The surface this binder covers on PerR, the peroxide-responsive repressor from Eremococcus coleocola, is made of one face of a helix and a neighbouring loop. Aromatic side chains from both form a greasy patch, with positive charges on the loop side and polar and acidic groups along the helix.

The target sequence is: MTQAKTQEKVQEIVKDLKSKYPKFRITEPRKAILTYMIDTDRHPTAEEIYQYLKQDFKSISLATIYNSLHFLVEAGYLYELTQAGSGTRYDFVGDRHYHMICKRCGRVDDFYYHDIHVINQAAMDQTGYQIQQTKIELYGLCPQCQQDLAEQERDA

The starting design, a 63-residue minibinder, is: SVYERLRAEIDRLFANSPDAFFEGFGEIDDAQDNGEISEDEADDLFDYLFALARERRERERRQ

Predicted starting complex, target first:
Amino acid sequence: MTQAKTQEKVQEIVKDLKSKYPKFRITEPRKAILTYMIDTDRHPTAEEIYQYLKQDFKSISLATIYNSLHFLVEAGYLYELTQAGSGTRYDFVGDRHYHMICKRCGRVDDFYYHDIHVINQAAMDQTGYQIQQTKIELYGLCPQCQQDLAEQERDA
Amino acid sequence: SVYERLRAEIDRLFANSPDAFFEGFGEIDDAQDNGEISEDEADDLFDYLFALARERRERERRQ
Repeated sequence: MTQAKTQEKVQEIVKDLKSKYPKFRITEPRKAILTYMIDTDRHPTAEEIYQYLKQDFKSISLATIYNSLHFLVEAGYLYELTQAGSGTRYDFVGDRHYHMICKRCGRVDDFYYHDIHVINQAAMDQTGYQIQQTKIELYGLCPQCQQDLAEQERDA
Repeated sequence: SVYERLRAEIDRLFANSPDAFFEGFGEIDDAQDNGEISEDEADDLFDYLFALARERRERERRQ
């Protein structure tokens, strides 16, 4: 994601947070956590985020990082990813609208699901892979094609 | 103490509000920033808040 797109997304989320959760203060460290998570293509731990941010925020604590991450997960902006023995990693929800693709007409619809990291966790548990990228596309029949096929069968 | 009042308030929020996590988080933040609770007390209250939120999610999944 470009730096300009990152800042645009950060401002959208900050506006949303101020509207929905006015008691959650948008401090500079909390904004920096969000900015880092939007911009990264990695799945960092809280410790990795802390090591990155303490270069710019000398007084930041790991507890502050952890509490802010938990807030953002509960608010639906981050996912937690957990693998046995490796600790918790975090991922930005972002523009991860997943694609529903109709095999008959080619229509592409967006699907949003805040708990999609369950699939990644199951895959890691079964295979032991360190997941670096997830792409999800679902193929089937859209509601219109389902209806058209039902009508075609009646008319045949 | 402020700590004891916040702990009771968190319990009340989780009994009565779907937004309990977010409301409780803000109250702990405010109390810590105002110096009304120590850093250790705030950490304990956040851990308690997070545990209650996790328990609510787990109950909802089983239903």

The binder's second helix sets F21, F22 and F25 against the patch around target F71, and pairs a run of acidic residues with target K23, R25 and R30. Its third helix lays F46, F50 and R57 along the target helix. All structures and binding outcomes here are computed predictions, not measurements.

Binder D33, in helix 2, rests against target R25 and forms a salt bridge with it, while R57, in helix 3, pairs with target E74. What happens to predicted binding if we go with D33→L + R57→W? It gets weaker, and the starting design stays. The variant has no reliable pose to inspect, but both swaps put a hydrophobic side chain where a charge met its opposite, so the lost pairing is a plausible cause.

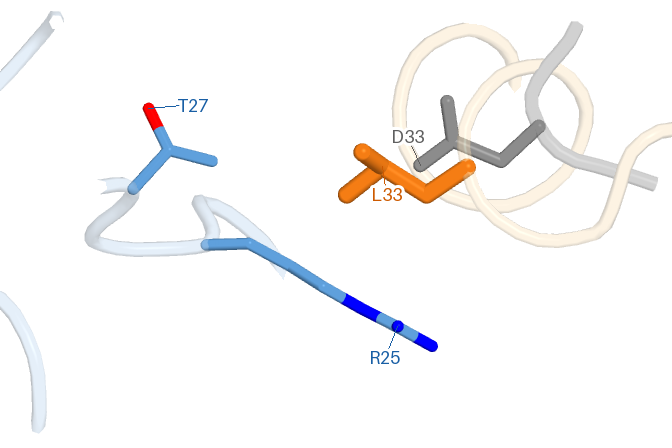
D33→L beside target R25 and T27, with the old side chain in gray, the new one in orange and target residues in blue. These views use one predicted model apiece and draw its polar contacts as dashes; the text follows the consensus of the predictions, so the two can differ.

In helix 2, F22 touches target Y21, F71, E74 and A75, and F25 touches target F24, N67 and F71. Is F22→Y + F25→W predicted to gain affinity? No, computed affinity falls sharply, and the binder can no longer be placed with confidence. The patch may have little room for an added hydroxyl or a larger ring, though this variant cannot separate the two.

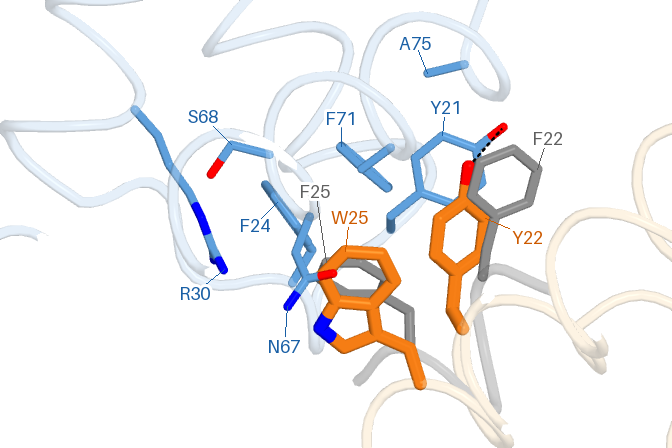
F22→Y + F25→W among target Y21, F24, R30, N67, S68, F71 and A75.

D30, in helix 2, makes a salt bridge to target R25, and D43, in helix 3, only grazes target A63. Would the D30→E + D43→N variant be preferred over the best design so far? Yes, it is predicted to bind better, and both swaps are carried forward. N43 hydrogen-bonds to target N67, while E30 has no lasting contact and binder D29 loses its bridge to R25. The new bond is the likelier source of the gain, since an amide can donate a hydrogen bond where a carboxylate cannot, but neither swap is tested alone.

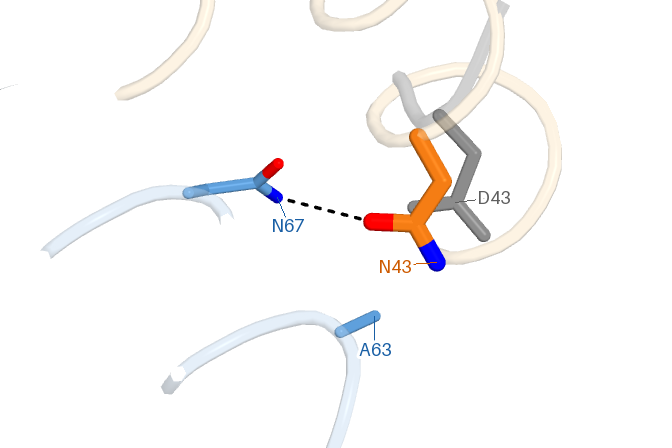
D43→N next to target A63 and N67.

Back in helix 2, G26 just brushes target K23, and D33 holds target R25. If the binder carried G26→P + D33→K, would its modelled binding get stronger? No, it would weaken greatly. No trustworthy pose emerges, and chemistry offers two suspects: proline tends to disrupt a helix, and lysine puts a positive charge opposite an arginine.

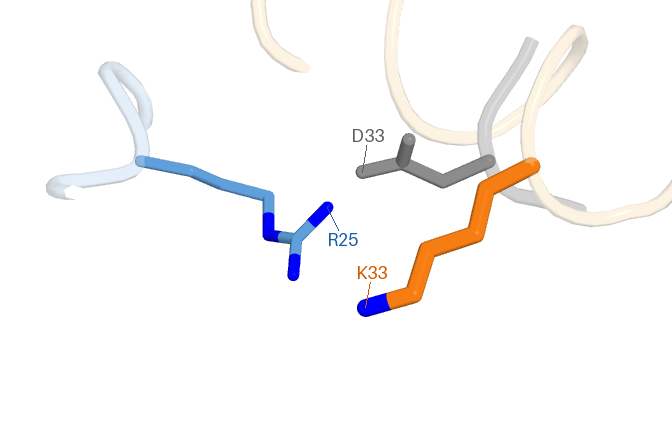
D33→K near target R25, with the variant laid onto the earlier design's pose.

Binder F25 sits against target F24, N67 and F71, and F46 reaches the same N67 from helix 3. What does F25→W + F46→S do to predicted affinity? It lowers it by a wide margin, leaving the binder's position uncertain. Tryptophan at 25 again appears in a large loss and may be too bulky, but serine also strips away most of the packing surface at 46.

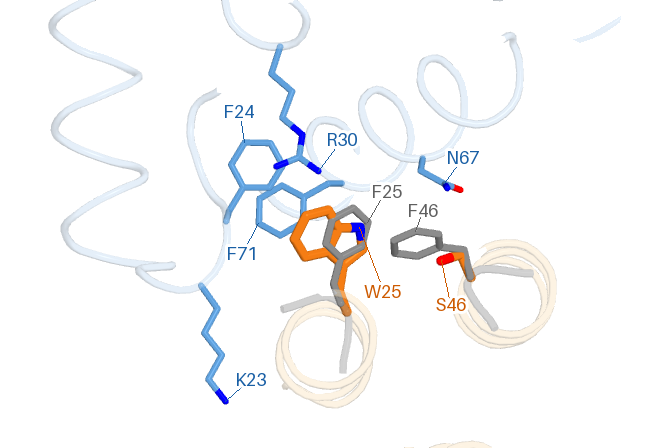
F25→W + F46→S with target K23, F24, R30, N67 and F71.

What happens to binding if we go with F25→L + R57→Q, changing the ring that meets target F24 and F71 and the arginine that pairs with target E74? It is predicted to get much weaker, with no dependable pose. Leucine is hydrophobic but smaller than phenylalanine and not flat, so it may fill the patch poorly. Glutamine, meanwhile, cannot form a salt bridge.

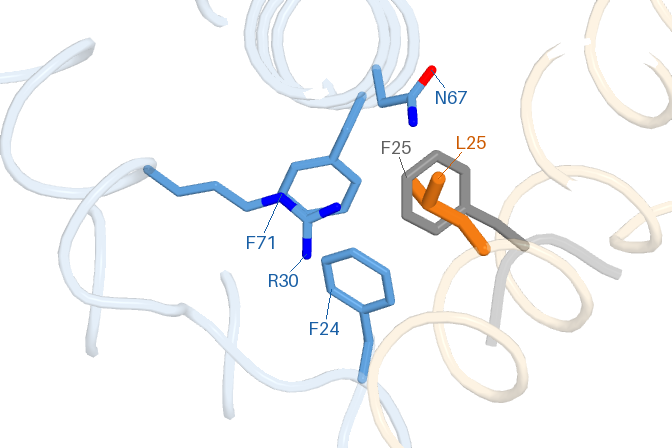
F25→L facing target F24, R30, N67 and F71.

Is R57→S alone, which replaces the helix 3 partner of target E74, a gain-of-affinity swap? No, predicted affinity is about unchanged, and R57 stays. Serine makes no consistent contact with the target, so the bridge seems to be worth little, perhaps because water competes for both charges. By inference, the earlier losses involving R57 owe more to the accompanying swaps at D33 and F25.

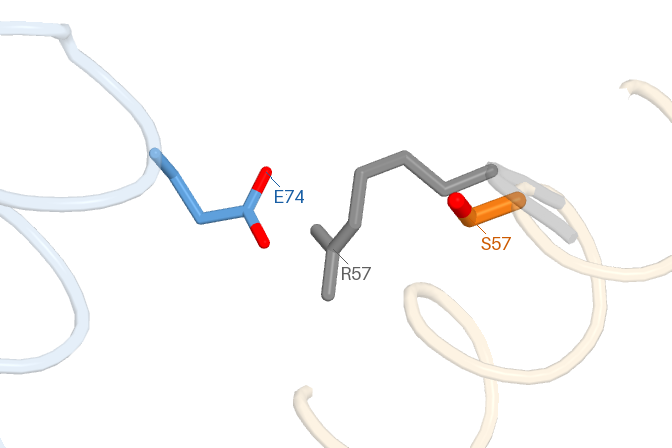
R57→S opposite target E74.

In helix 2, F21 leans on target F71 and E74, while G26, with no side chain, hardly reaches target K23. Would F21→Y + G26→F be preferred over the best design so far? Yes, its computed binding is better, and both swaps are kept. Binder Y21 retains the old contacts and adds a hydrogen bond to the backbone of target F71. F26 settles against target Y21, K23, F24 and F71, apparently covering aromatic surface that glycine left open. Either swap, or both, could supply the gain.

The rest of the interface adjusts too. Binder F25 now touches target R30 and N43 rests on target A63, while binder F50 loses touch with target Y66 and N67.

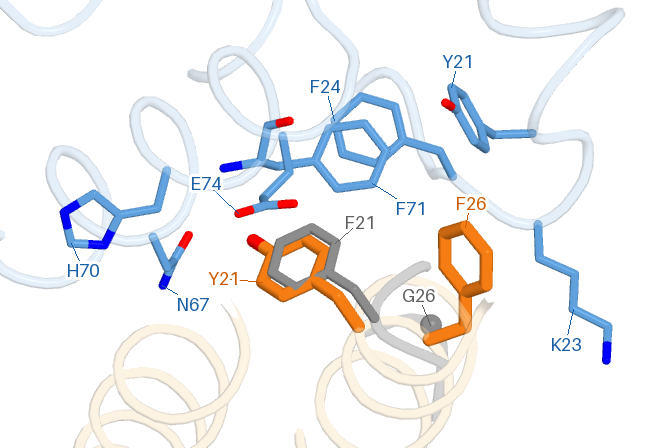
F21→Y + G26→F among target Y21, K23, F24, N67, H70, F71 and E74.

Binder F22 nestles among target Y21, F71, E74 and A75, and N43 lies against target A63. If the binder carried F22→A + N43→D, would binding get stronger? No, it is expected to weaken severely, and no clear pose is found. Removing the ring probably leaves a gap in the hydrophobic contact, although restoring the charge at 43 may add to the cost.

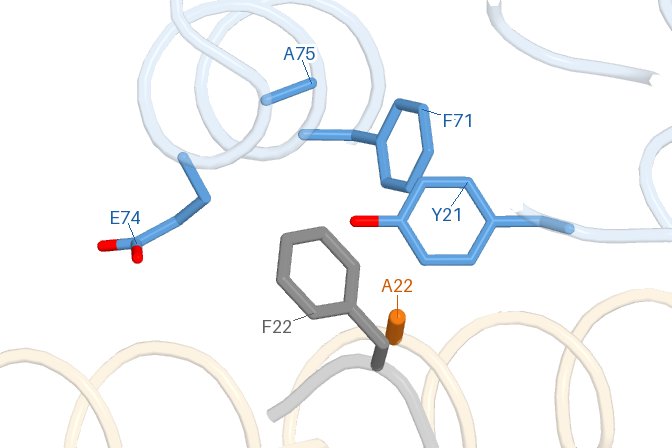
F22→A with target Y21, F71, E74 and A75.

What does F22→V + D33→W, which alters that same ring along with the acid paired to target R25, do to affinity? It lowers the predicted affinity steeply. The binder's placement is too uncertain to read contacts from. Valine is short and poorly suited to helices, and tryptophan cannot offer arginine a negative charge, so both may contribute.

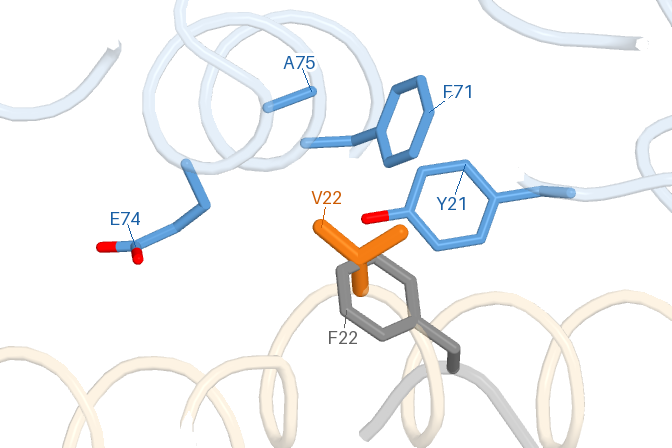
F22→V beside target Y21, F71, E74 and A75.

In helix 3, F46 covers target N67, and F50 now lies against target H70, E74 and E80. What happens to modelled binding if we go with F46→I + F50→E? It gets far weaker. I46 still touches N67, but E50 only skims N67 and H70. Binder Y21 loses its hydrogen bond and F25 loses target F24, and new contacts from binder D19, E27 and E39 to target Y21, K23 and T64, respectively, do not compensate. A likely reading is that an acid near target E74 and E80 is repelled and shifts the binder, though isoleucine may share the blame.

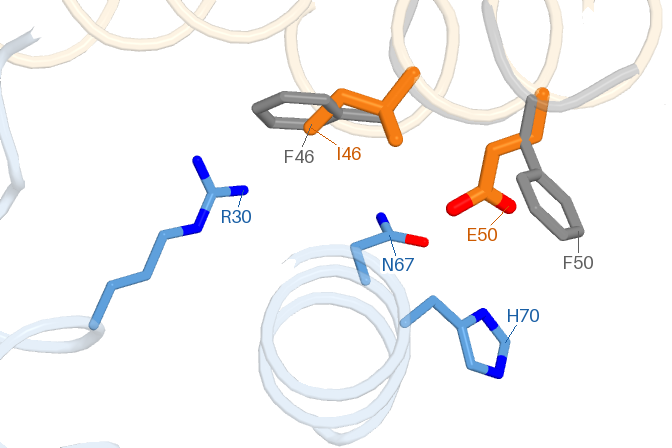
F46→I + F50→E near target R30, N67 and H70, with the old binder laid onto the new pose.

Is F50→Y, which adds a hydroxyl to the ring lying on target H70, E74 and E80, a gain-of-affinity swap? Yes, predicted affinity improves, and this becomes the best design so far. Y50 keeps those contacts and adds a hydrogen bond to E80, on a target strand. With only one swap, the credit is clear. Tyrosine probably suits the site because it keeps the aromatic packing while offering a donor to the carboxylate.

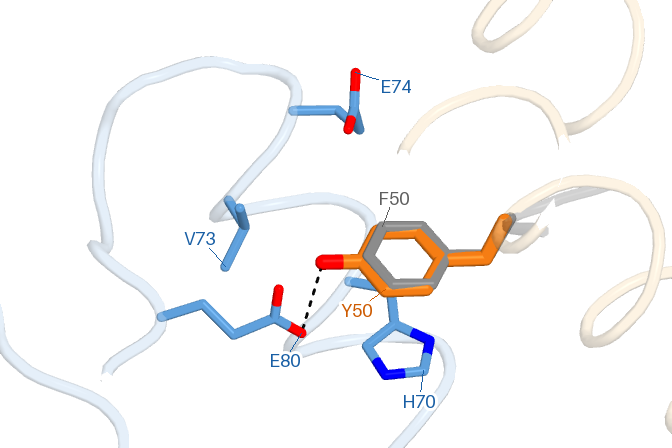
F50→Y with target H70, V73, E74 and E80.

One helical turn away, binder F46 rests on target N67. Would the F46→Q variant be preferred? No, the best design so far is predicted to bind better. Q46 still touches N67, so the contacts alone do not explain the loss. A flexible amide that gains no hydrogen bond may simply be a poorer cover than a broad, rigid ring.

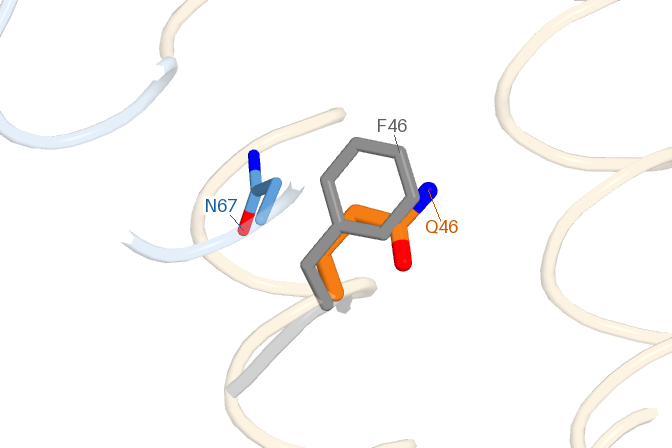
F46→Q against target N67.

Binder Y50 lies on target H70 and E74 and bonds to E80, while A53, further along helix 3, makes only glancing contact with E74. If the binder carried Y50→H + A53→G, would computed binding get stronger? No, it would weaken instead. H50 touches target Y66 and H70 and hydrogen-bonds to N67, giving up E74 and E80. G53 remains marginal, and binder N43 loses target A63. The smaller ring seems unable to reach E80, and glycine may also loosen the helix.

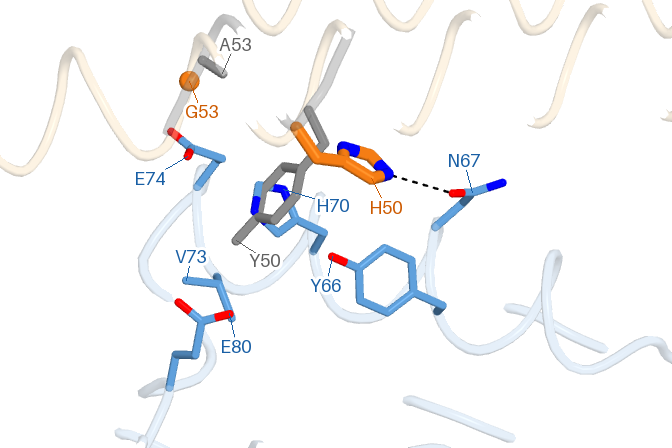
Y50→H + A53→G among target Y66, N67, H70, V73, E74 and E80.

Binder Y21 and Y50 both combine packing with a hydrogen bond, to the backbone of target F71 and to target E80 respectively. What does Y21→I + Y50→F do to expected affinity? It lowers it. I21 touches only target E74, F50 sits on target N67 and H70, and both bonds are gone, although binder E39 gains one to target S61. This agrees with the earlier preference for tyrosine at 50, leaving the separate cost of isoleucine unknown.

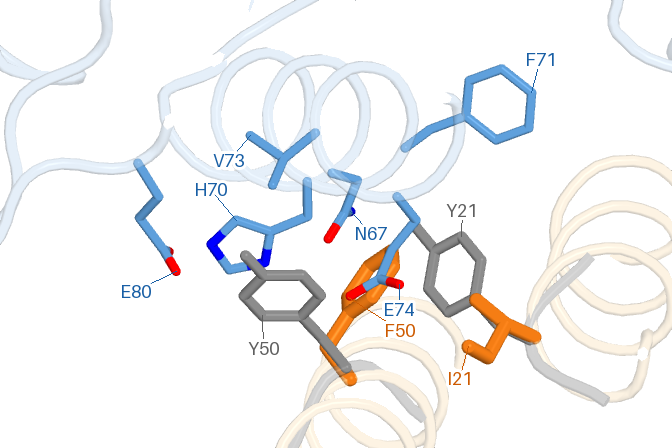
Y21→I + Y50→F with target N67, H70, F71, V73, E74 and E80.

Binder F22 is tucked against target Y21, F71, E74 and A75, and E39, in helix 3, scarcely meets target S61. Is F22→Y + E39→Q a gain in affinity? No, it reduces predicted affinity. Y22 keeps its neighbours and adds hydrogen bonds to target Y21 and the backbone of E74, while binder Y50 loses its contact with E74. The new bonds may not repay the cost of taking a hydroxyl out of water and fitting it in, though an effect of Q39 cannot be excluded.

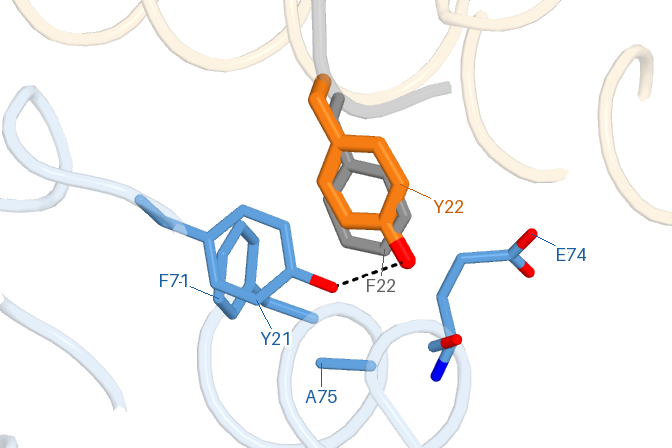
F22→Y among target Y21, F71, E74 and A75.

The best design overall carries F21→Y + G26→F + D30→E + D43→N + F50→Y. It is predicted to bind far better than the start, and its interface is modelled with confidence.

Its sequence is: SVYERLRAEIDRLFANSPDAYFEGFFEIDEAQDNGEISEDEANDLFDYLYALARERRERERRQ

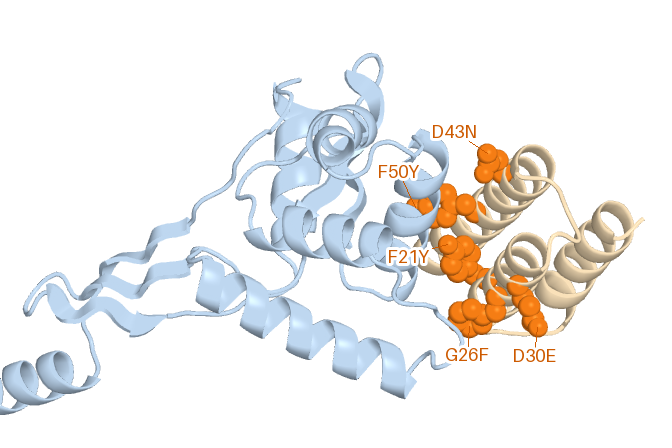
The whole final complex, with the target in pale blue, the binder in pale orange and the side chains that differ from the start as orange spheres.

The predictions favor a binder that covers the patch around target Y21, F24 and F71 with aromatic rings from helix 2: phenylalanine at 22, 25 and 26, and a tyrosine at 21 that bonds to the target backbone. From helix 3, they favor phenylalanine at 46 over target N67 and tyrosine at 50 reaching target E80, the two preferences backed by single swaps. A neutral amide at 43 also appears to suit the site, on the evidence of paired swaps.

Around that core, the favored design matches the target's charges. Binder D29 and D33 face target R25, with D29 also reaching R30, while binder R54 and R57 pair with target E80 and E74, though the bridge from R57 looks dispensable.

The predictions argue against shrinking or enlarging the rings at 22 and 25, giving up the acid at 33, putting proline at 26, and placing an acid or a smaller ring at 50, although each of these is seen only alongside another swap. They also disfavor losing the ring at 46. Added polar groups fare best where they reach a partner and leave the surrounding aromatic packing intact.